Designing a minibinder against an ACB domain-containing protein

A tryptophan, with its broad double ring, sits in a loop on the surface considered here, among leucines, alanines and charged residues. The target is an ACB domain-containing protein from seed plants, and the binder is an 86-residue minibinder. All structures are computed rather than measured, and each binding outcome reflects how a prediction rates that variant's interface.

Target sequence: MALKEEFEEHVDKAKTLPESKLTDDNKLKLYGLYKQATGGSISDTTVPAMFDNLKEKAKWNAWKAVEWKSQEEARKDYITMVKQLLAAAAASSSR

Starting binder: DEDEEEFRLALYLFKQAQKEIKATKERLAAATRALRIITSSSTSTSTTIATAKARVTKLTRRLTEIAKDRDYYKNKLKEIKKRRAQ

The predicted pose of the binder on its target:
Amino acid sequence: MALKEEFEEHVDKAKTLPESKLTDDNKLKLYGLYKQATGGSISDTTVPAMFDNLKEKAKWNAWKAVEWKSQEEARKDYITMVKQLLAAAAASSSR
Amino acid sequence: DEDEEEFRLALYLFKQAQKEIKATKERLAAATRALRIITSSSTSTSTTIATAKARVTKLTRRLTEIAKDRDYYKNKLKEIKKRRAQ
């Protein structure tokens, strides 16, 4: 399976993760990797105004944190993180 | 609860700013050392020196910006705590 197709599969699988099992940190890390994988490195000209919206600033910060990664590296890391979260969610549920 | 979500996000952003300040300080220290080495070398060109200076300037500006963000989030946390205590 090509990397792009595997990435898209795991984007869909990530939607099955229960909200109650995701921390703010995990959600924002997945968001940052997703944006880097699909949009490439963030531009300094897209910095949101500091006072507009805390959620949007958190998203921007998460993307900025991984800007150094190539798009392909971001895809791989996103897949790995989703697999780990799915495994953790499965281990905490009843059979 | 809007106040709980706002507090949680402000706390997250505050902690992230603290981490980025530490990382940026480390990068700035490395860039400053590199500038000293480049400036002292007899083989350095004016372009090489200018590039090293620009990197120090960029990291210094970045550190100032992150520190402003950190202070804003710290004050936001104080505002929310005060509001919830009333």
């Amino acid at each position: 399976m090509a990397l792009k197709e595997e990435f898209e599969e795991h984007v869909d699988k990530a939607k099955t993760l229960p909200e109650s099992k995701l921390t703010d940190d995990n959600k924002l890390k997945l968001y940052g990797l997703y944006k880097q994988a699909t949009g490439g490195s963030i531009s300094d000209t897209t910095v949101p105004a500091m006072f507009d919206n805390l959620k949007e600033k958190a998203k921007w910060n998460a993307w900025k944190a991984v800007e150094w990664k190539s798009q392909e590296e971001a895809r791989k890391d996103y897949i790995t993180m989703v697999k780990q979260l799915l495994a953790a969610a499965a281990a905490s549920s009843s059979r | 609860d809007e106040d709980e979500e706002e507090f949680r996000l402000a706390l997250y952003l505050f902690k992230q700013a603290q981490k980025e300040i530490k990382a940026t300080k480390e990068r700035l220290a490395a860039a400053t050392r590199a500038l000293r080495i480049i400036t002292s070398s007899s083989t350095s060109t004016s372009t090489t020196i200018a590039t090293a200076k620009a990197r120090v300037t960029k990291l210094t500006r970045r550190l100032t910006e992150i520190a402003k963000d950190r202070d804003y989030y710290k004050n936001k946390l104080k505002e929310i705590k005060k509001r919830r205590a009333q």

The starting binder has no reliably modelled position on the target. Every change is made in the binder, and each variant is built on and compared with the current lead, the best design so far.

Problem: What do R62D+D69E, both in helix 2, do to the starting design?

Solution: Predicted binding is improved, and the variant becomes the current lead. The binder now settles on the target, with E69 lying against target M50 and forming a salt bridge with target K57. Glutamate reaches farther than aspartate, which may suit that lysine. D62 has no lasting contact, and the two changes cannot be credited separately.

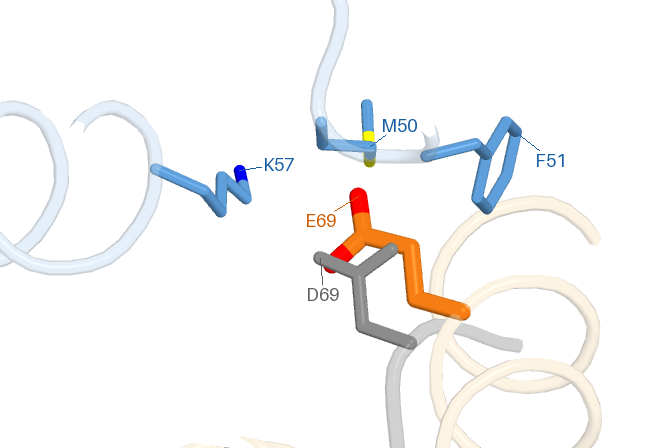
D69E is shown near target M50, F51 and K57, with the old side chain gray, the new one orange and target residues blue. Only one of the repeated predictions is pictured each time, with dashes for its possible hydrogen bonds; the text goes by what most predictions agree on, which may be fewer bonds.

Problem: How does the binder respond to Y12I+Y72F?

Solution: The calculation favors the pair, and both are kept. In helix 1, Y12 rests on target L28 and A58, whereas I12 meets D24 and L28. In helix 2, F72 retains the tyrosine's contact with target F51. Shedding hydroxyl groups may suit these nonpolar neighbors, although binder E69 loses its salt bridge for now.

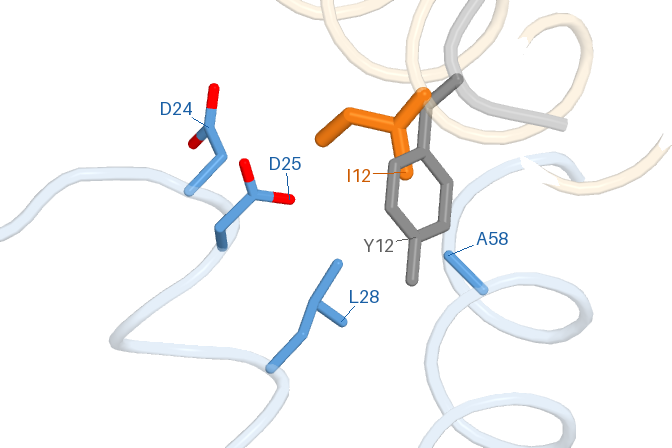
Y12I is shown with target D24, D25, L28 and A58.

Problem: What follows from E20L in helix 1?

Solution: This change is expected to help and is carried forward. E20 has no consistent partner, but L20 nestles against target N61, K64 and A65, probably covering the alanine and the lysine's hydrocarbon stem better than a charged group can. Binder Q16 also gains contact with target A58 and N61, including a hydrogen bond to the A58 backbone, while binder Y73 leaves target L54.

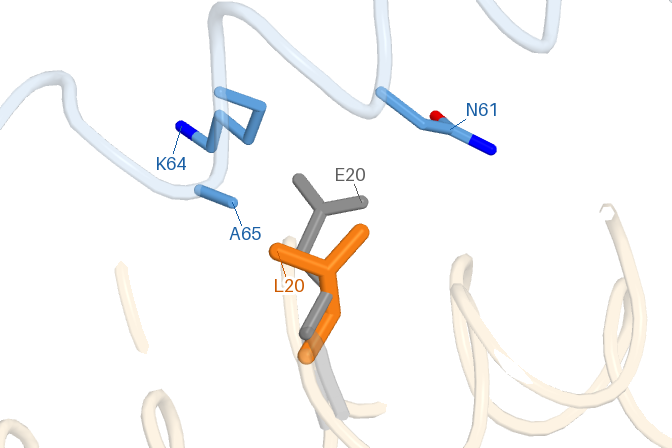
E20L is shown by target N61, K64 and A65, with the old binder laid onto the new pose.

Problem: How does L13F+E69K fare?

Solution: Predicted binding is greatly reduced, so the current lead stands. In the lead, L13 of helix 1 fits against target L54, K57 and A58, and E69 again pairs with K57. The variant has no dependable pose. A bulky ring may crowd the first spot, and K69 would bring a positive charge toward K57. Either could be responsible.

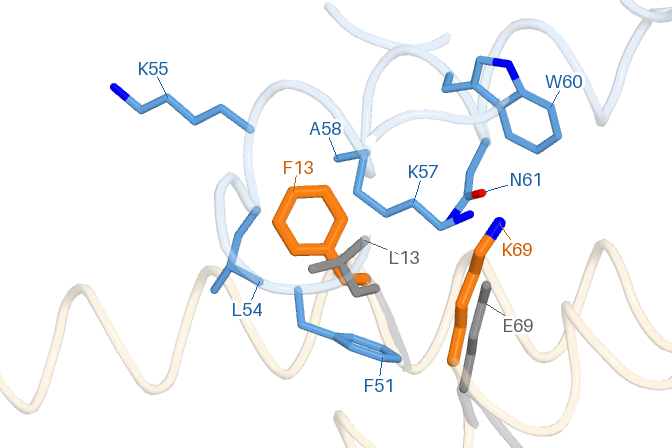
L13F+E69K is laid onto the earlier design's pose, near target L54, K57, A58 and N61.

Problem: What is the effect of L13H alone?

Solution: The calculation strongly disfavors it, and L13 stays. Replacing the leucine that touches target L54, K57 and A58 is enough to leave the binder's placement uncertain. Histidine is flat and polar, so this patch probably needs leucine's shape, its oily character or both.

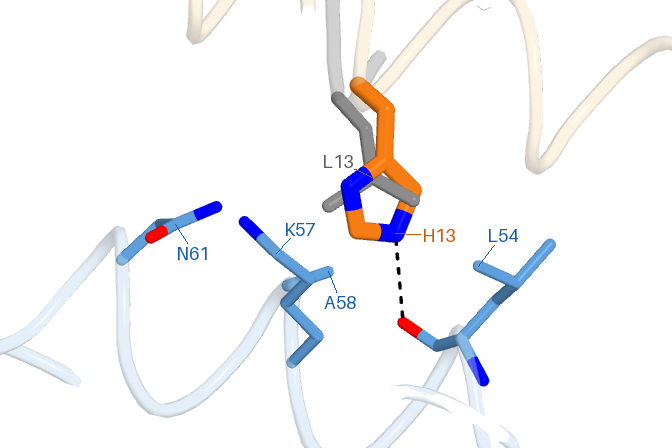
L13H is shown with target L54, K57, A58 and N61.

Problem: What happens with E6K+Q18I+R36K, all in helix 1?

Solution: Predicted binding is improved, giving a new current lead. None of these positions holds a steady contact with the target before or after, so the contacts do not explain the gain.

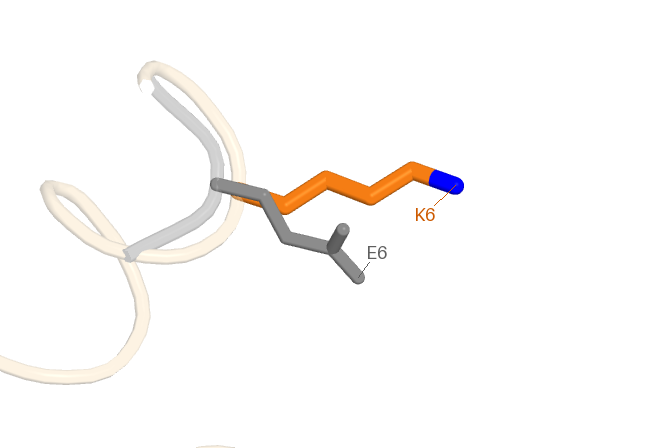
E6K is shown with no target residue close enough to draw.

Problem: What comes of L13N+L20Y+E69Y?

Solution: The combination is expected to hurt badly and is discarded. The prediction can no longer place the binder with confidence. Polar N13 replaces the leucine on target L54, K57 and A58, a larger ring replaces the leucine on target N61, K64 and A65, and Y69 lacks the charge to pair with target K57. Their individual costs are unknown.

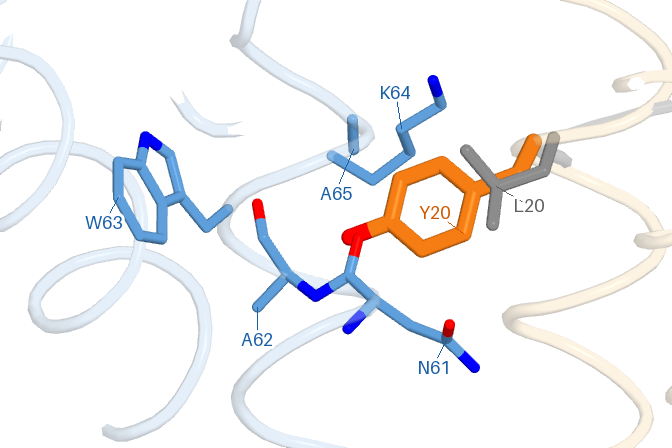
L20Y is shown near target N61, K64 and A65, with the variant laid onto the earlier design's pose.

Problem: How does L9I+D62N+Y73F compare with the current lead?

Solution: Predicted binding falls sharply, and the lead is retained. In helix 1, I9 still touches target L54 and K55, as L9 does. In helix 2, neutral N62 gives up the salt bridge that D62 has by now formed with target K64. F73 stays on target M50 but lacks the hydroxyl that bonds to its backbone. These polar losses plausibly outweigh the relief of binder K58 no longer sitting near the like-charged K64, though the shape of I9 may also matter.

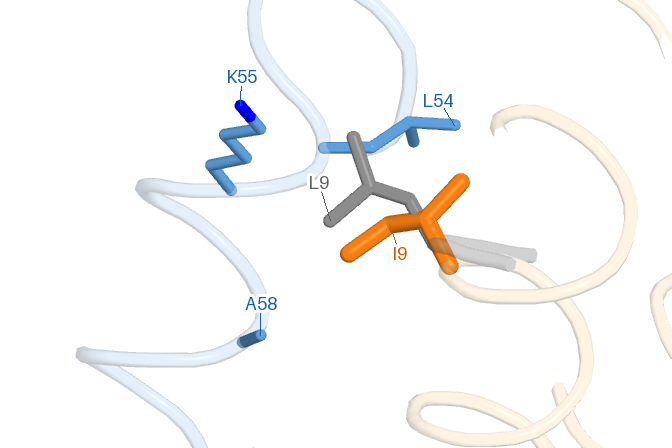
L9I is shown with target L54, K55 and A58.

Problem: What results from S40K in helix 1 together with I66F+A67K in helix 2?

Solution: The calculation favors this variant, which takes over as the current lead. F66 lies against target K64, where I66 has no regular contact, and positions 40 and 67 remain without partners. Target N61 now hydrogen bonds to binder E69 instead of Q16. A ring covering the lysine's stem is a plausible source of the gain, but it is not tested alone.

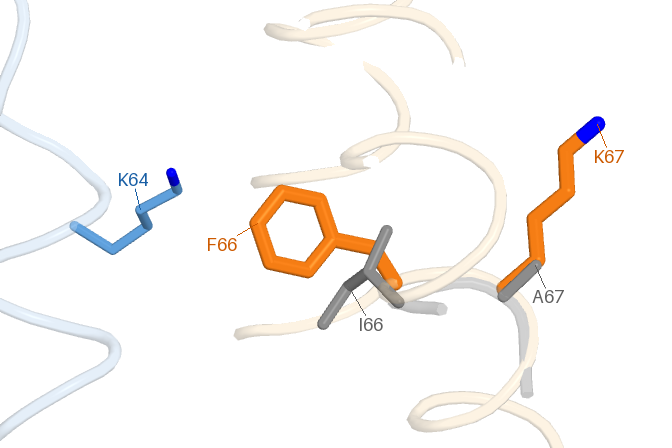
I66F+A67K is shown with target K64.

Problem: What do T47A+T51A in helix 2 do?

Solution: Predicted binding is essentially unchanged, and the threonines stay. Neither they nor the alanines engage the target, which fits the neutral result.

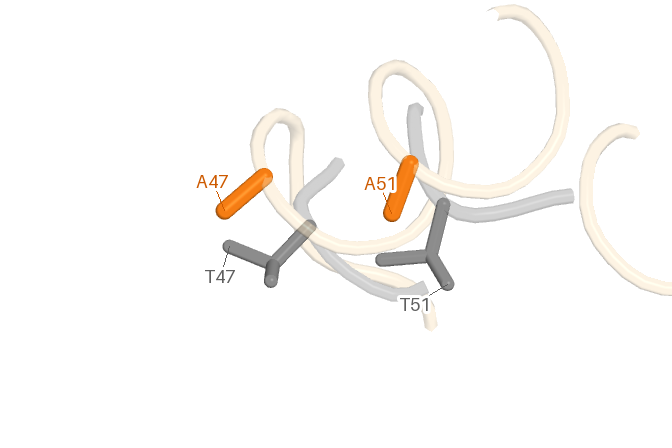
T47A+T51A is shown with no target residue within drawing range.

Problem: How does the calculation rate E65N+K68I in helix 2?

Solution: It disfavors the pair, which is dropped. E65 and K68 graze target M50, and their replacements lose that touch. The hydrogen bond to target N61 shifts from binder E69 back to Q16. Binder R61 gains a salt bridge with target D44, but binder D62 also nears that acid. The loss may reflect a less suitable seating of helix 2.

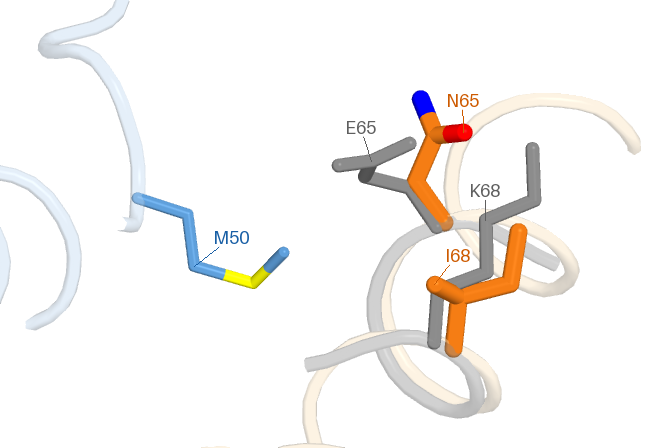
E65N+K68I is shown with target M50.

Problem: What about L9Y+A10S+E65P?

Solution: Predicted binding is reduced, leaving the lead in place. Y9 keeps the leucine's contacts with target L54 and K55 and adds A58, while S10 brushes L54 just as A10 does. Binder I12 gains target L28, and Q16 bonds to target N61. However, P65 loses the light touch on target M50, and proline may distort helix 2. Extra contacts do not guarantee a better prediction.

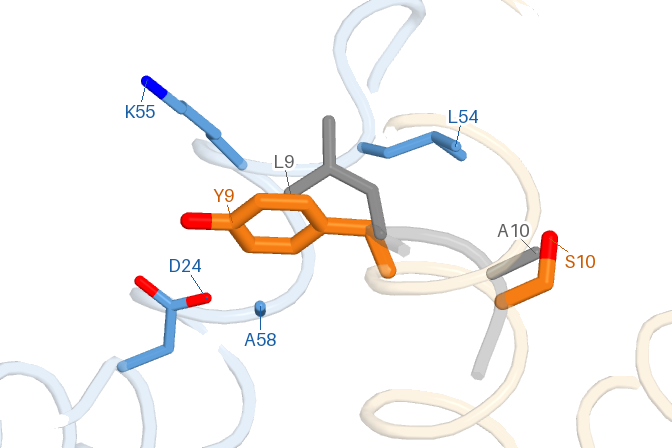
L9Y+A10S is shown with target D24, L54, K55 and A58.

Problem: Where does L9G+L20Y+Y73D leave the design?

Solution: These changes are expected to hurt severely and are not kept. No reliable pose remains. Glycine removes the side chain on target L54 and K55, tyrosine may crowd target N61, K64 and A65, and aspartate is probably too short to reproduce Y73's hold on target M50. Any of these could contribute.

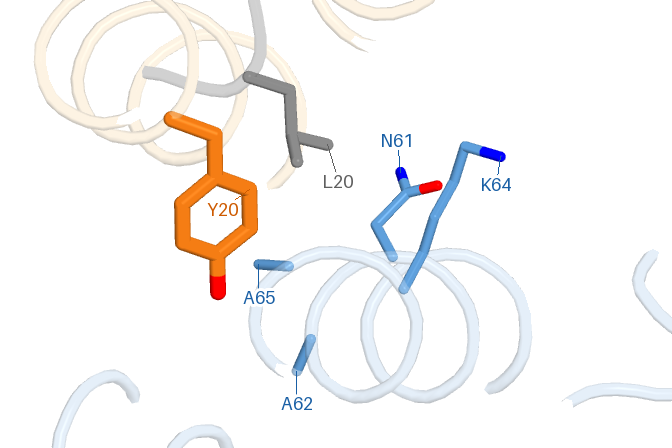
L20Y is shown with target N61, A62, K64 and A65.

Problem: What is predicted for N75R+R84M in helix 2?

Solution: Predicted binding is about the same, so neither is adopted. Old and new residues alike lack lasting target contacts.

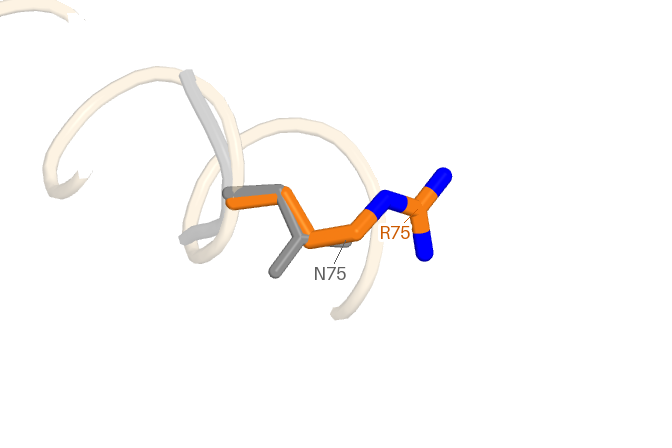
N75R is shown with no target residue near enough to include.

Problem: And N75R by itself?

Solution: The calculation is largely indifferent, and N75 stays. Neither side chain finds a partner. Together with the previous variant, this suggests that R84M also matters little.

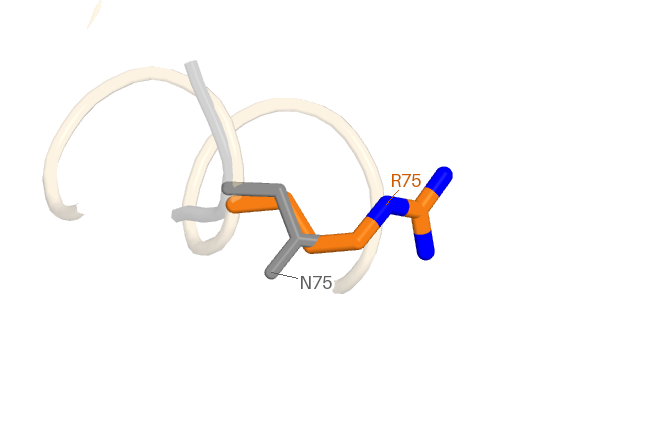
N75R appears with no target residue close enough to draw.

Problem: What do K15R in helix 1 and S46K in helix 2 bring?

Solution: They are expected neither to help nor to hurt appreciably, and the lead holds. Neither position settles against the target with either residue.

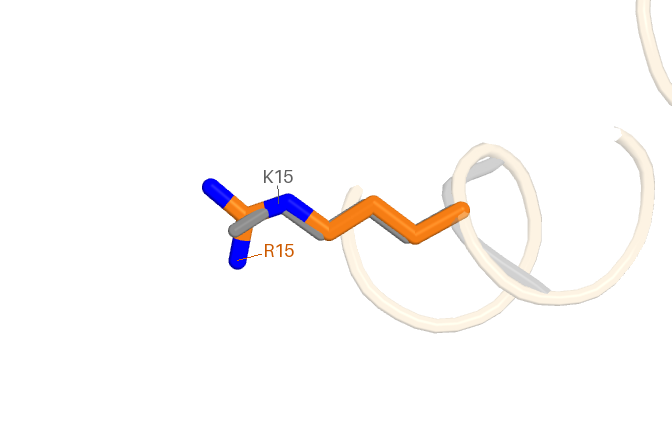
K15R is shown with no target residue in drawing range.

Problem: What is the outcome of K6Y+L9T+L13M in helix 1?

Solution: Predicted binding is much reduced, and the variant is set aside. In the lead, K6 skims target L54, and both leucines press on it and its neighbors. The variant has no trustworthy pose. Threonine is smaller and more polar than leucine, and methionine is unbranched, so the fit around L54 may suffer, but no single change can be blamed.

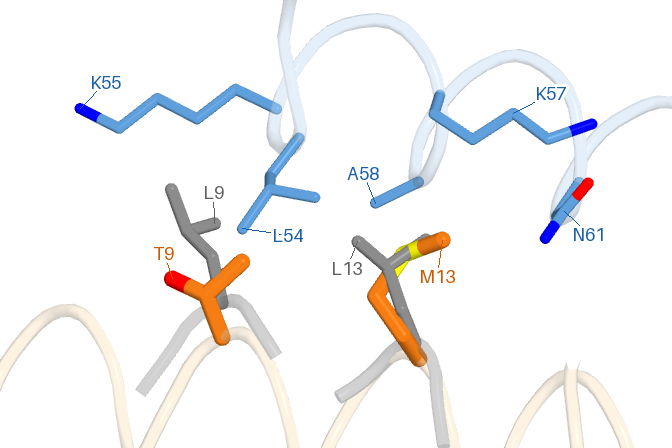
L9T+L13M is shown with target L54, K55, K57, A58 and N61.

The best design overall is the lead established by S40K+I66F+A67K, which also carries R62D+D69E, Y12I+Y72F, E20L and E6K+Q18I+R36K. Its interface is confidently modelled, and its predicted binding is far better than that of the start.

Final binder: DEDEEKFRLALILFKQAIKLIKATKERLAAATRALKIITKSSTSTSTTIATAKARVTKLTRDLTEFKKERDFYKNKLKEIKKRRAQ

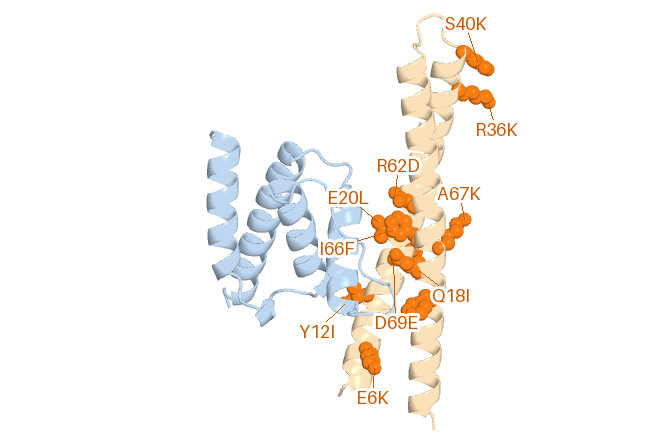
The final complex shows the target in pale blue, the binder in pale orange and side chains that differ from the start as orange spheres.

On helix 1, the predictions favor leucines at binder positions 9, 13 and 20, lining the target helix from L54 to A65. The evidence is clearest at 13 and 20, where single changes are tested. Q16 adds a hydrogen bond to the target A58 backbone. At the ends of this strip, I12 and the salt-bridging R8 meet target D24, and R27 rests on the target's tryptophan, W68.

On helix 2, the favored design pairs acids with target lysines, D62 with K64 and E69 with K57. It places aromatic rings at 66 against target K64 and at 72 and 73 against the loop bearing target M50 and F51, with Y73's hydroxyl available to the M50 backbone. This advice rests on grouped changes and is less certain.

The predictions argue against histidine at 13, and every other variant that replaces L9, L13 or L20 also fares worse. So do those that remove the acid at 62, 65 or 69 or the tyrosine at 73. Changes away from the interface mostly leave predicted binding unchanged, apart from the unexplained gain with E6K+Q18I+R36K.